# Designing a minibinder for a bacterial four helix bundle protein

Target: MGEEKENIIVDKSYAFALRVIKLYKYLTLEQREFVLAKQLLRSGTSIGANVEEAIAASSKADFVHKLNIAAKEARETSYWLRLLKDSQYIPENAFDSIHEDCLEIRKIISKILITMKSNS

Starting binder: SRERQIIPEKLEIAYPLIKAGAGLIEDRDYKNLDLYENSFAWARRQIEALARRAGDDAELQRLARRARRELAKALRVLARGRREDARRRARNGQ

Folding the sequences together gives this model.
Amino acid sequence: MGEEKENIIVDKSYAFALRVIKLYKYLTLEQREFVLAKQLLRSGTSIGANVEEAIAASSKADFVHKLNIAAKEARETSYWLRLLKDSQYIPENAFDSIHEDCLEIRKIISKILITMKSNS
Amino acid sequence: SRERQIIPEKLEIAYPLIKAGAGLIEDRDYKNLDLYENSFAWARRQIEALARRAGDDAELQRLARRARRELAKALRVLARGRREDARRRARNGQ
């Protein structure tokens, strides 16, 4: 159901997961980097998986819990991306592009969580 | 009933999603205006489905009306953001 309109965080995190997969393929097939690439894949695709669970939550507590996990995974993903850039496995322009997407997801999640605290 | 416990919780989830989106537009995130519009369309579907499930429960209907008011505010923020973005693009030769 790719035509049904989704919340921005669902859409952004899914698109980001696809970019992470593309980067994983580049790292393993072109750069022969397998260890950091696997870490990036796990954390980068887990963001969207936890966002999906958050959106499906039946309680405020479960929603907050799943978004906090997604935020943790986004922070970890940022760390792997910085290591890959600083170790010269990815060029700076590619890093800037995908890392900006990661930081944007973190910002949106943070805004949602801050808004949840203001409402309670 | 179970619905009367679940519906307030789901409205409490939809409300901050609406407000967070509007806040990001107010922070000038104009590159994502189409996505914020999608978020508000999604939120409208959630609110209306929950309002239908609430039936004639006055308290649940008040919560749904509050959520609708917040969505209306967010849609006005979006409309203003689109006008501001259009003016900015026109000045920059777009």

All structures here are modelled, so every effect on binding is a prediction, not a measurement.

## Helix 2 and the flanks of helix 1

Q: Binder R4 has no steady target contact, while L35 packs against target I8 and K12. Do R to Q at position 4 and L to D at position 35 strengthen binding?

A: No, predicted binding gets weaker, so the start remains the working design. Q4 stays unengaged, while D35 keeps target I8 and forms a salt bridge with K12. These contacts do not explain the loss.

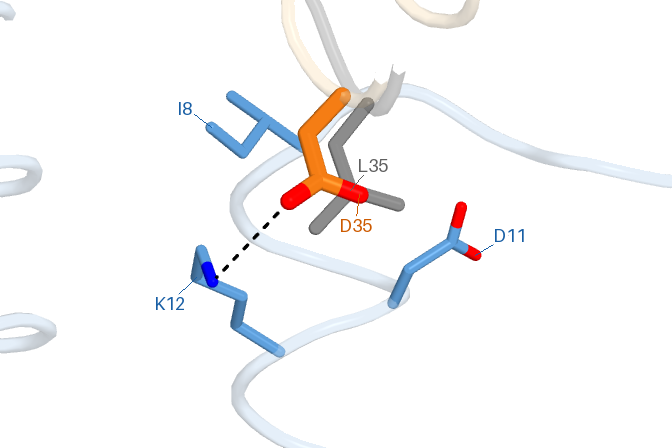
L to D at position 35 beside target I8, D11 and K12, with the old side chain gray, the new orange and target residues blue. Only one of the repeated predictions is pictured each time, with dashes for its possible hydrogen bonds; the discussion ignores those that don't recur across predictions.

Q: Binder K10 hydrogen-bonds to the backbone of target A57, and K19 grazes target T115. Is complex formation favoured or disfavoured by K to N at position 10 with K to R at position 19?

A: Strongly disfavoured, the prediction says. No reliable bound arrangement emerges, leaving the cause unclear.

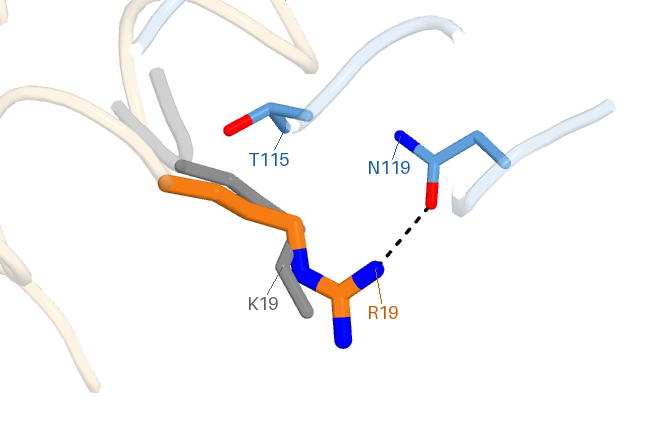
K to R at position 19, with target T115 and N119.

Q: Binder K19 still grazes target T115, and L35 rests on target I8 and K12. Do K to L at position 19 and L to N at position 35 push affinity up or down?

A: Far down, as computed, and again the binder's placement is uncertain. Both unplaced designs replace K19, which suggests it matters, though neither isolates it.

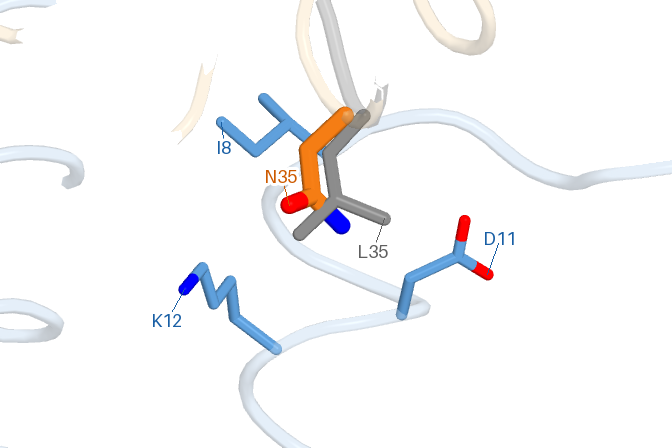
L to N at position 35, with target I8, D11 and K12.

Q: Binder A14 has no steady target contact, unlike L35 against target I8 and K12. True or false: A to L at position 14 with L to D at position 35 would outperform the working design?

A: True, by a large predicted margin, and both edits are carried forward. D35 again touches target I8 and pairs with K12, and binder K19 gains a hydrogen bond to target N119. The earlier D35 design lost ground, so the accompanying edit seems to matter. L14 makes no steady contact but might stabilize the binder's fold.

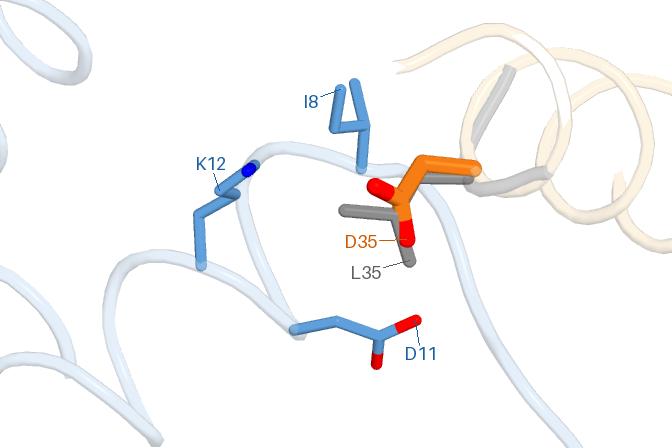
L to D at position 35, near target I8, D11 and K12.

## Helix 1 and the adjoining loop

Q: Binder E9 touches target S59 and hydrogen-bonds to the backbone of K60, which binder E12 brushes. What do you predict for E to T at position 9 with E to D at position 12?

A: Complex formation is predicted to be essentially unaffected, and neither edit is kept. T9 trades the hydrogen bond for contact with target S58, while D12 rests on target K60. This edge seems tolerant of shorter polar residues.

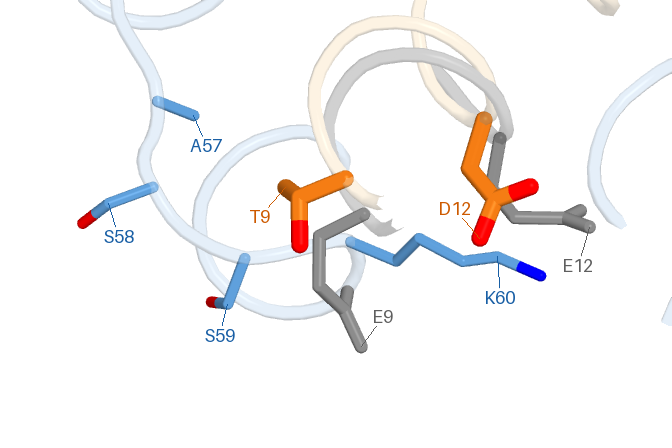
E to T at position 9 and E to D at position 12, with target A57, S58, S59 and K60.

Q: Binder I6 skims target S58, and loop residue K31 forms a salt bridge with target E104. What happens with I to E at position 6 and K to Y at position 31?

A: Binding probably deteriorates. E6 hydrogen-bonds to target S58, but Y31 hardly reaches target E104. Losing the charge pair may outweigh the new bond.

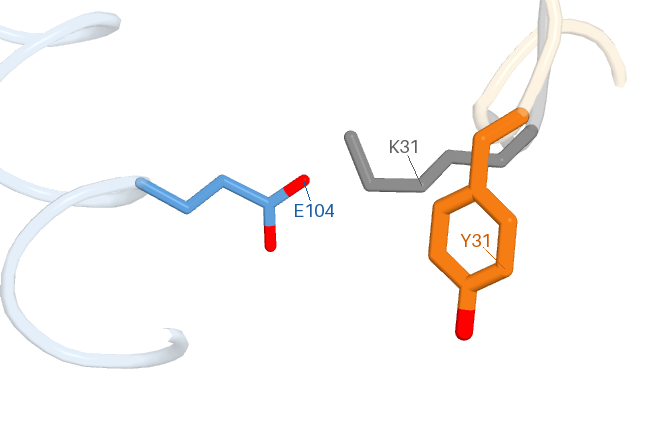
K to Y at position 31, with target E104.

Q: Binder L17 lies against target I55, F63 and I112, while N32 touches target I8 and hydrogen-bonds to K12 and E104. Do L to Q at position 17 and N to Q at position 32 strengthen binding?

A: No, modelled binding weakens. Q17 gains a hydrogen bond to target N7 but loses I55, and Q32 retains only target K12. A polar amide may suit the hydrophobic patch poorly, and the longer loop residue may fit less well.

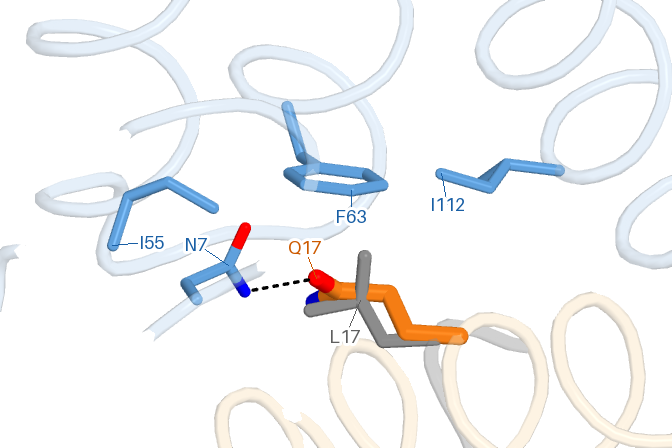
L to Q at position 17, with target N7, I55, F63 and I112.

Q: Binder P16 sits on target T115 and M116, and A20 on target K111 and I112. Is complex formation favoured or disfavoured by P to W at position 16 with A to Y at position 20?

A: Heavily disfavoured in the prediction. W16 shifts toward target K60 and F63, and Y20 reaches target N7, I8 and I108, but binder L17 loses target I112. The added bulk may wedge the helix out of place.

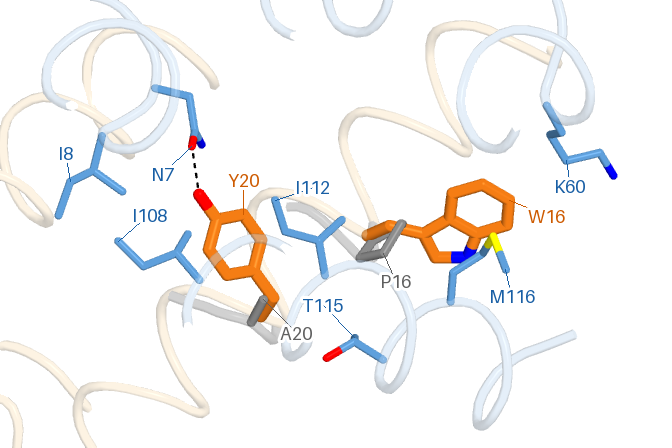
A to Y at position 20 and P to W at position 16, with target N7, I8, K60, I108, I112, T115 and M116.

Q: Binder K31 pairs with target E104, and Y36 leans on target I8. Do K to I at position 31 and Y to V at position 36 push affinity up or down?

A: Sharply down, by prediction. Both new residues only brush the target, and binder N32 loses its contact with target I8 and its bond to K12. Removing a charge and an aromatic ring probably loosens this region.

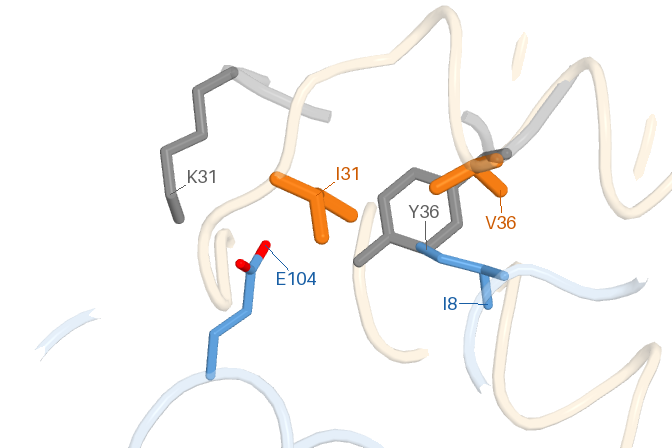
K to I at position 31 and Y to V at position 36, with target I8 and E104 and the old binder overlaid on the new pose.

## Charged edges and the hydrophobic patch

Q: Binder K10 bonds to the backbone of target A57, while D35 touches target I8 and pairs with K12. True or false: K to R at position 10 with D to E at position 35 would outperform the working design?

A: False, they are predicted to roughly tie, so the working design stands. R10 adds a bond to target I55's backbone, and E35 keeps target I8 without the salt bridge. Either that bridge is dispensable or the effects cancel.

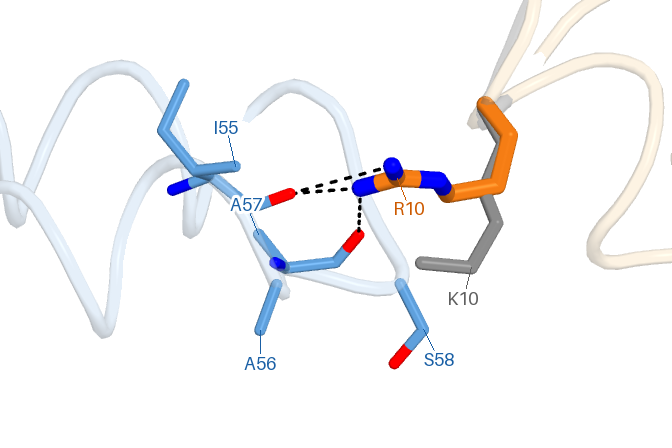
K to R at position 10, with target I55, A56, A57 and S58.

Q: Binder G23 grazes target K111, and R45 hydrogen-bonds to the backbone of target K5. What do you predict for G to D at position 23 with R to D at position 45?

A: Complex formation is expected to stay about level, and both edits are dropped. D23 rests on target K111, D45 disengages, and binder E12 gains a salt bridge with target K60. Gains may offset losses.

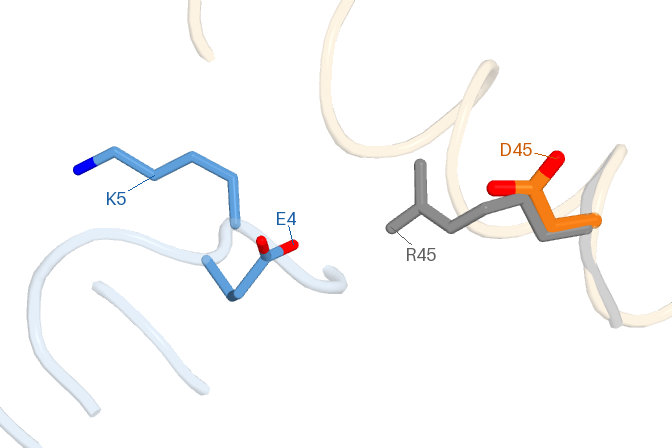
R to D at position 45, with target E4 and K5.

Q: Binder L17 contacts target I55, F63 and I112, while A41 now has no steady partner. What happens with L to F at position 17 and A to P at position 41?

A: Predicted binding deteriorates greatly. F17 adds target N7 and I9, and P41 stays unengaged, but binder L24 loses target I108 and binder W42 loses target I55. The ring may crowd the patch, or proline may distort helix 2.

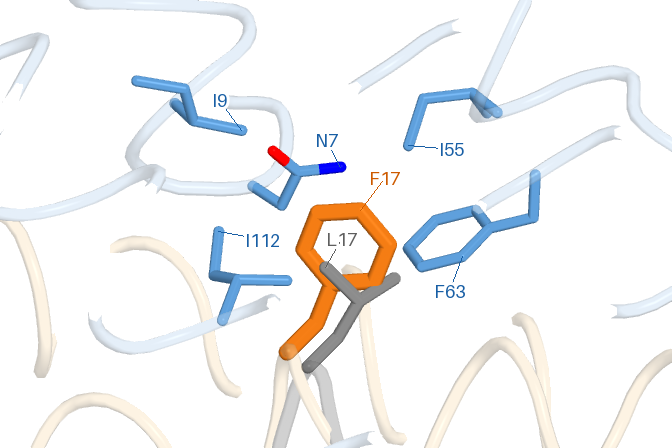
L to F at position 17, with target N7, I9, I55, F63 and I112.

Q: Binder Q5 makes no steady contact, and D27 forms a salt bridge with target K111. Do Q to R at position 5 and D to E at position 27 strengthen binding?

A: No, computed binding stays about the same, and neither is kept. R5 remains free and E27 preserves the bridge, suggesting that either acid serves.

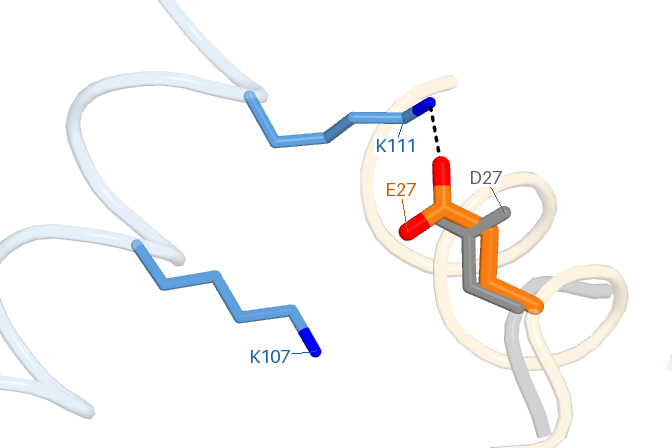
D to E at position 27, with target K107 and K111.

## Along helix 1

Q: Neither binder R4 nor G21 steadily touches the target. Is complex formation favoured or disfavoured by R to Q at position 4 with G to A at position 21?

A: Neither, in the model, so the working design stays. Both new residues remain unengaged, which makes Q4 a doubtful explanation for the first design's loss.

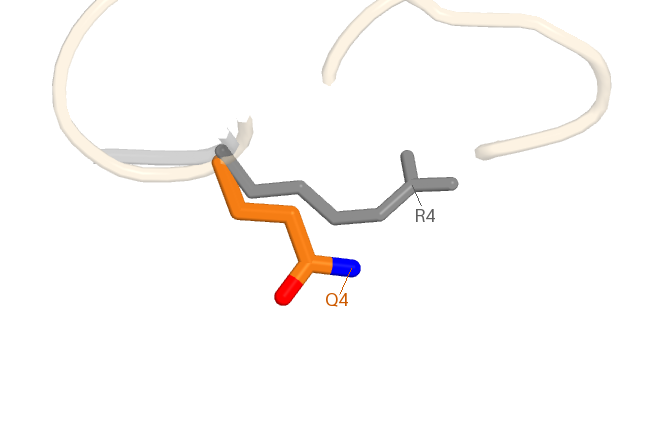
R to Q at position 4, with no target residue close enough to draw.

Q: Binder P16 rests on target T115 and M116, while L60 in helix 3 has no steady contact. Do P to Y at position 16 and L to G at position 60 push affinity up or down?

A: Up, as predicted, and both edits join the working design. Y16 keeps both contacts, adds target N119 and hydrogen-bonds to its backbone, while G60 stays unengaged. Tyrosine's reach may explain the gain, though it is not isolated. Unlike W16 earlier, it retains target T115 and accompanies a small residue at binder position 20.

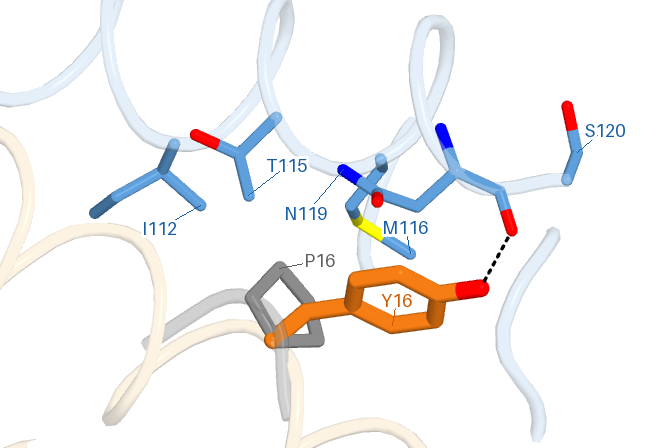
P to Y at position 16, with target I112, T115, M116, N119 and S120.

Q: Binder I13 touches target K60 and F63, and L24 touches target I108 and K111. True or false: I to V at position 13 with L to Y at position 24 would outperform the working design?

A: False, it is predicted to underperform. V13 keeps both partners, while Y24 gives up target K111 for K107 and a hydrogen bond to E104. Smaller valine or bulkier tyrosine may pack less snugly.

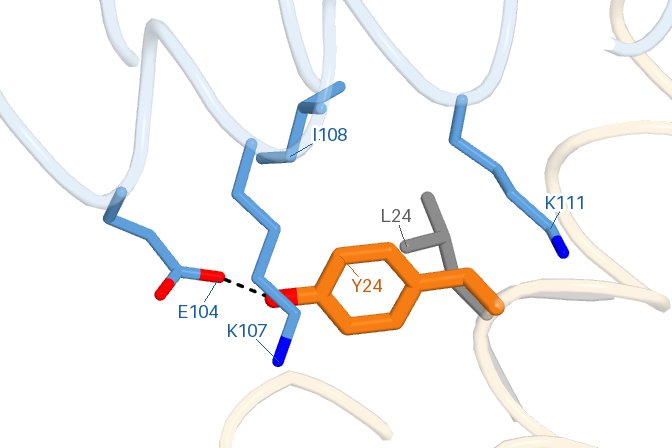
L to Y at position 24, with target E104, K107, I108 and K111.

Q: Binder K10 now bonds to the backbones of target A56 and A57, and R68 has no steady contact. What do you predict for K to R at position 10 with R to F at position 68?

A: Complex formation is predicted to change little, and neither edit is kept. R10 swaps target A56 for I55, and F68 stays unengaged. Either long basic residue seems able to reach these backbones.

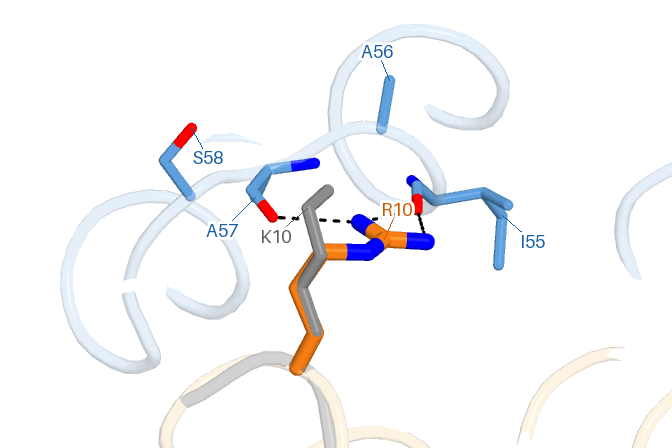
K to R at position 10, near target I55, A56, A57 and S58.

## What this target wants

The best design carries A to L at position 14, P to Y at position 16, L to D at position 35 and L to G at position 60. Its predicted binding is far better than the start's, with a confidently modelled interface.

Final binder: SRERQIIPEKLEILYYLIKAGAGLIEDRDYKNLDDYENSFAWARRQIEALARRAGDDAEGQRLARRARRELAKALRVLARGRREDARRRARNGQ

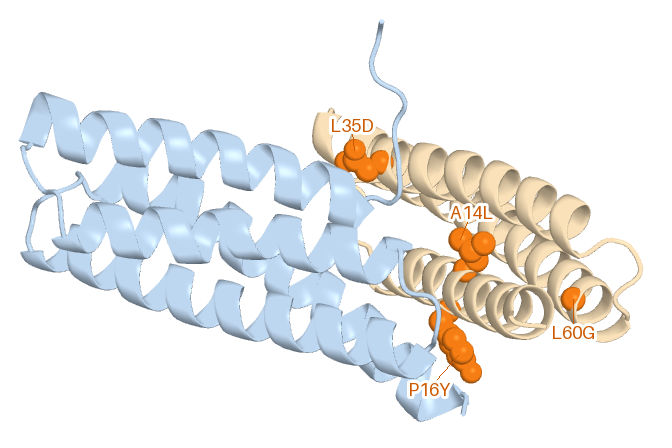
The final complex, with the target pale blue, the binder pale orange and side chains that differ from the start as orange spheres.

The predictions favour aliphatic binder residues I13, L17 and L24 and a small A20 against the target face around F63, I108 and I112, with binder Y16 reaching target M116 and N119. On helix 2, binder Y36 and W42 cover target I8 and I55, respectively.

Around this core, they favour a basic residue at binder position 10 for the backbone near target A57, an acid at 27 for target K111 and an acid at 35 beside target K12. They also favour keeping binder K19, along with K31 and N32 facing target E104.

Because edits come in pairs, individual blame is uncertain. Still, the predictions argue against aromatic rings at binder positions 17, 20 and 24, a polar residue at 17, an uncharged one at 31 and proline within helix 2.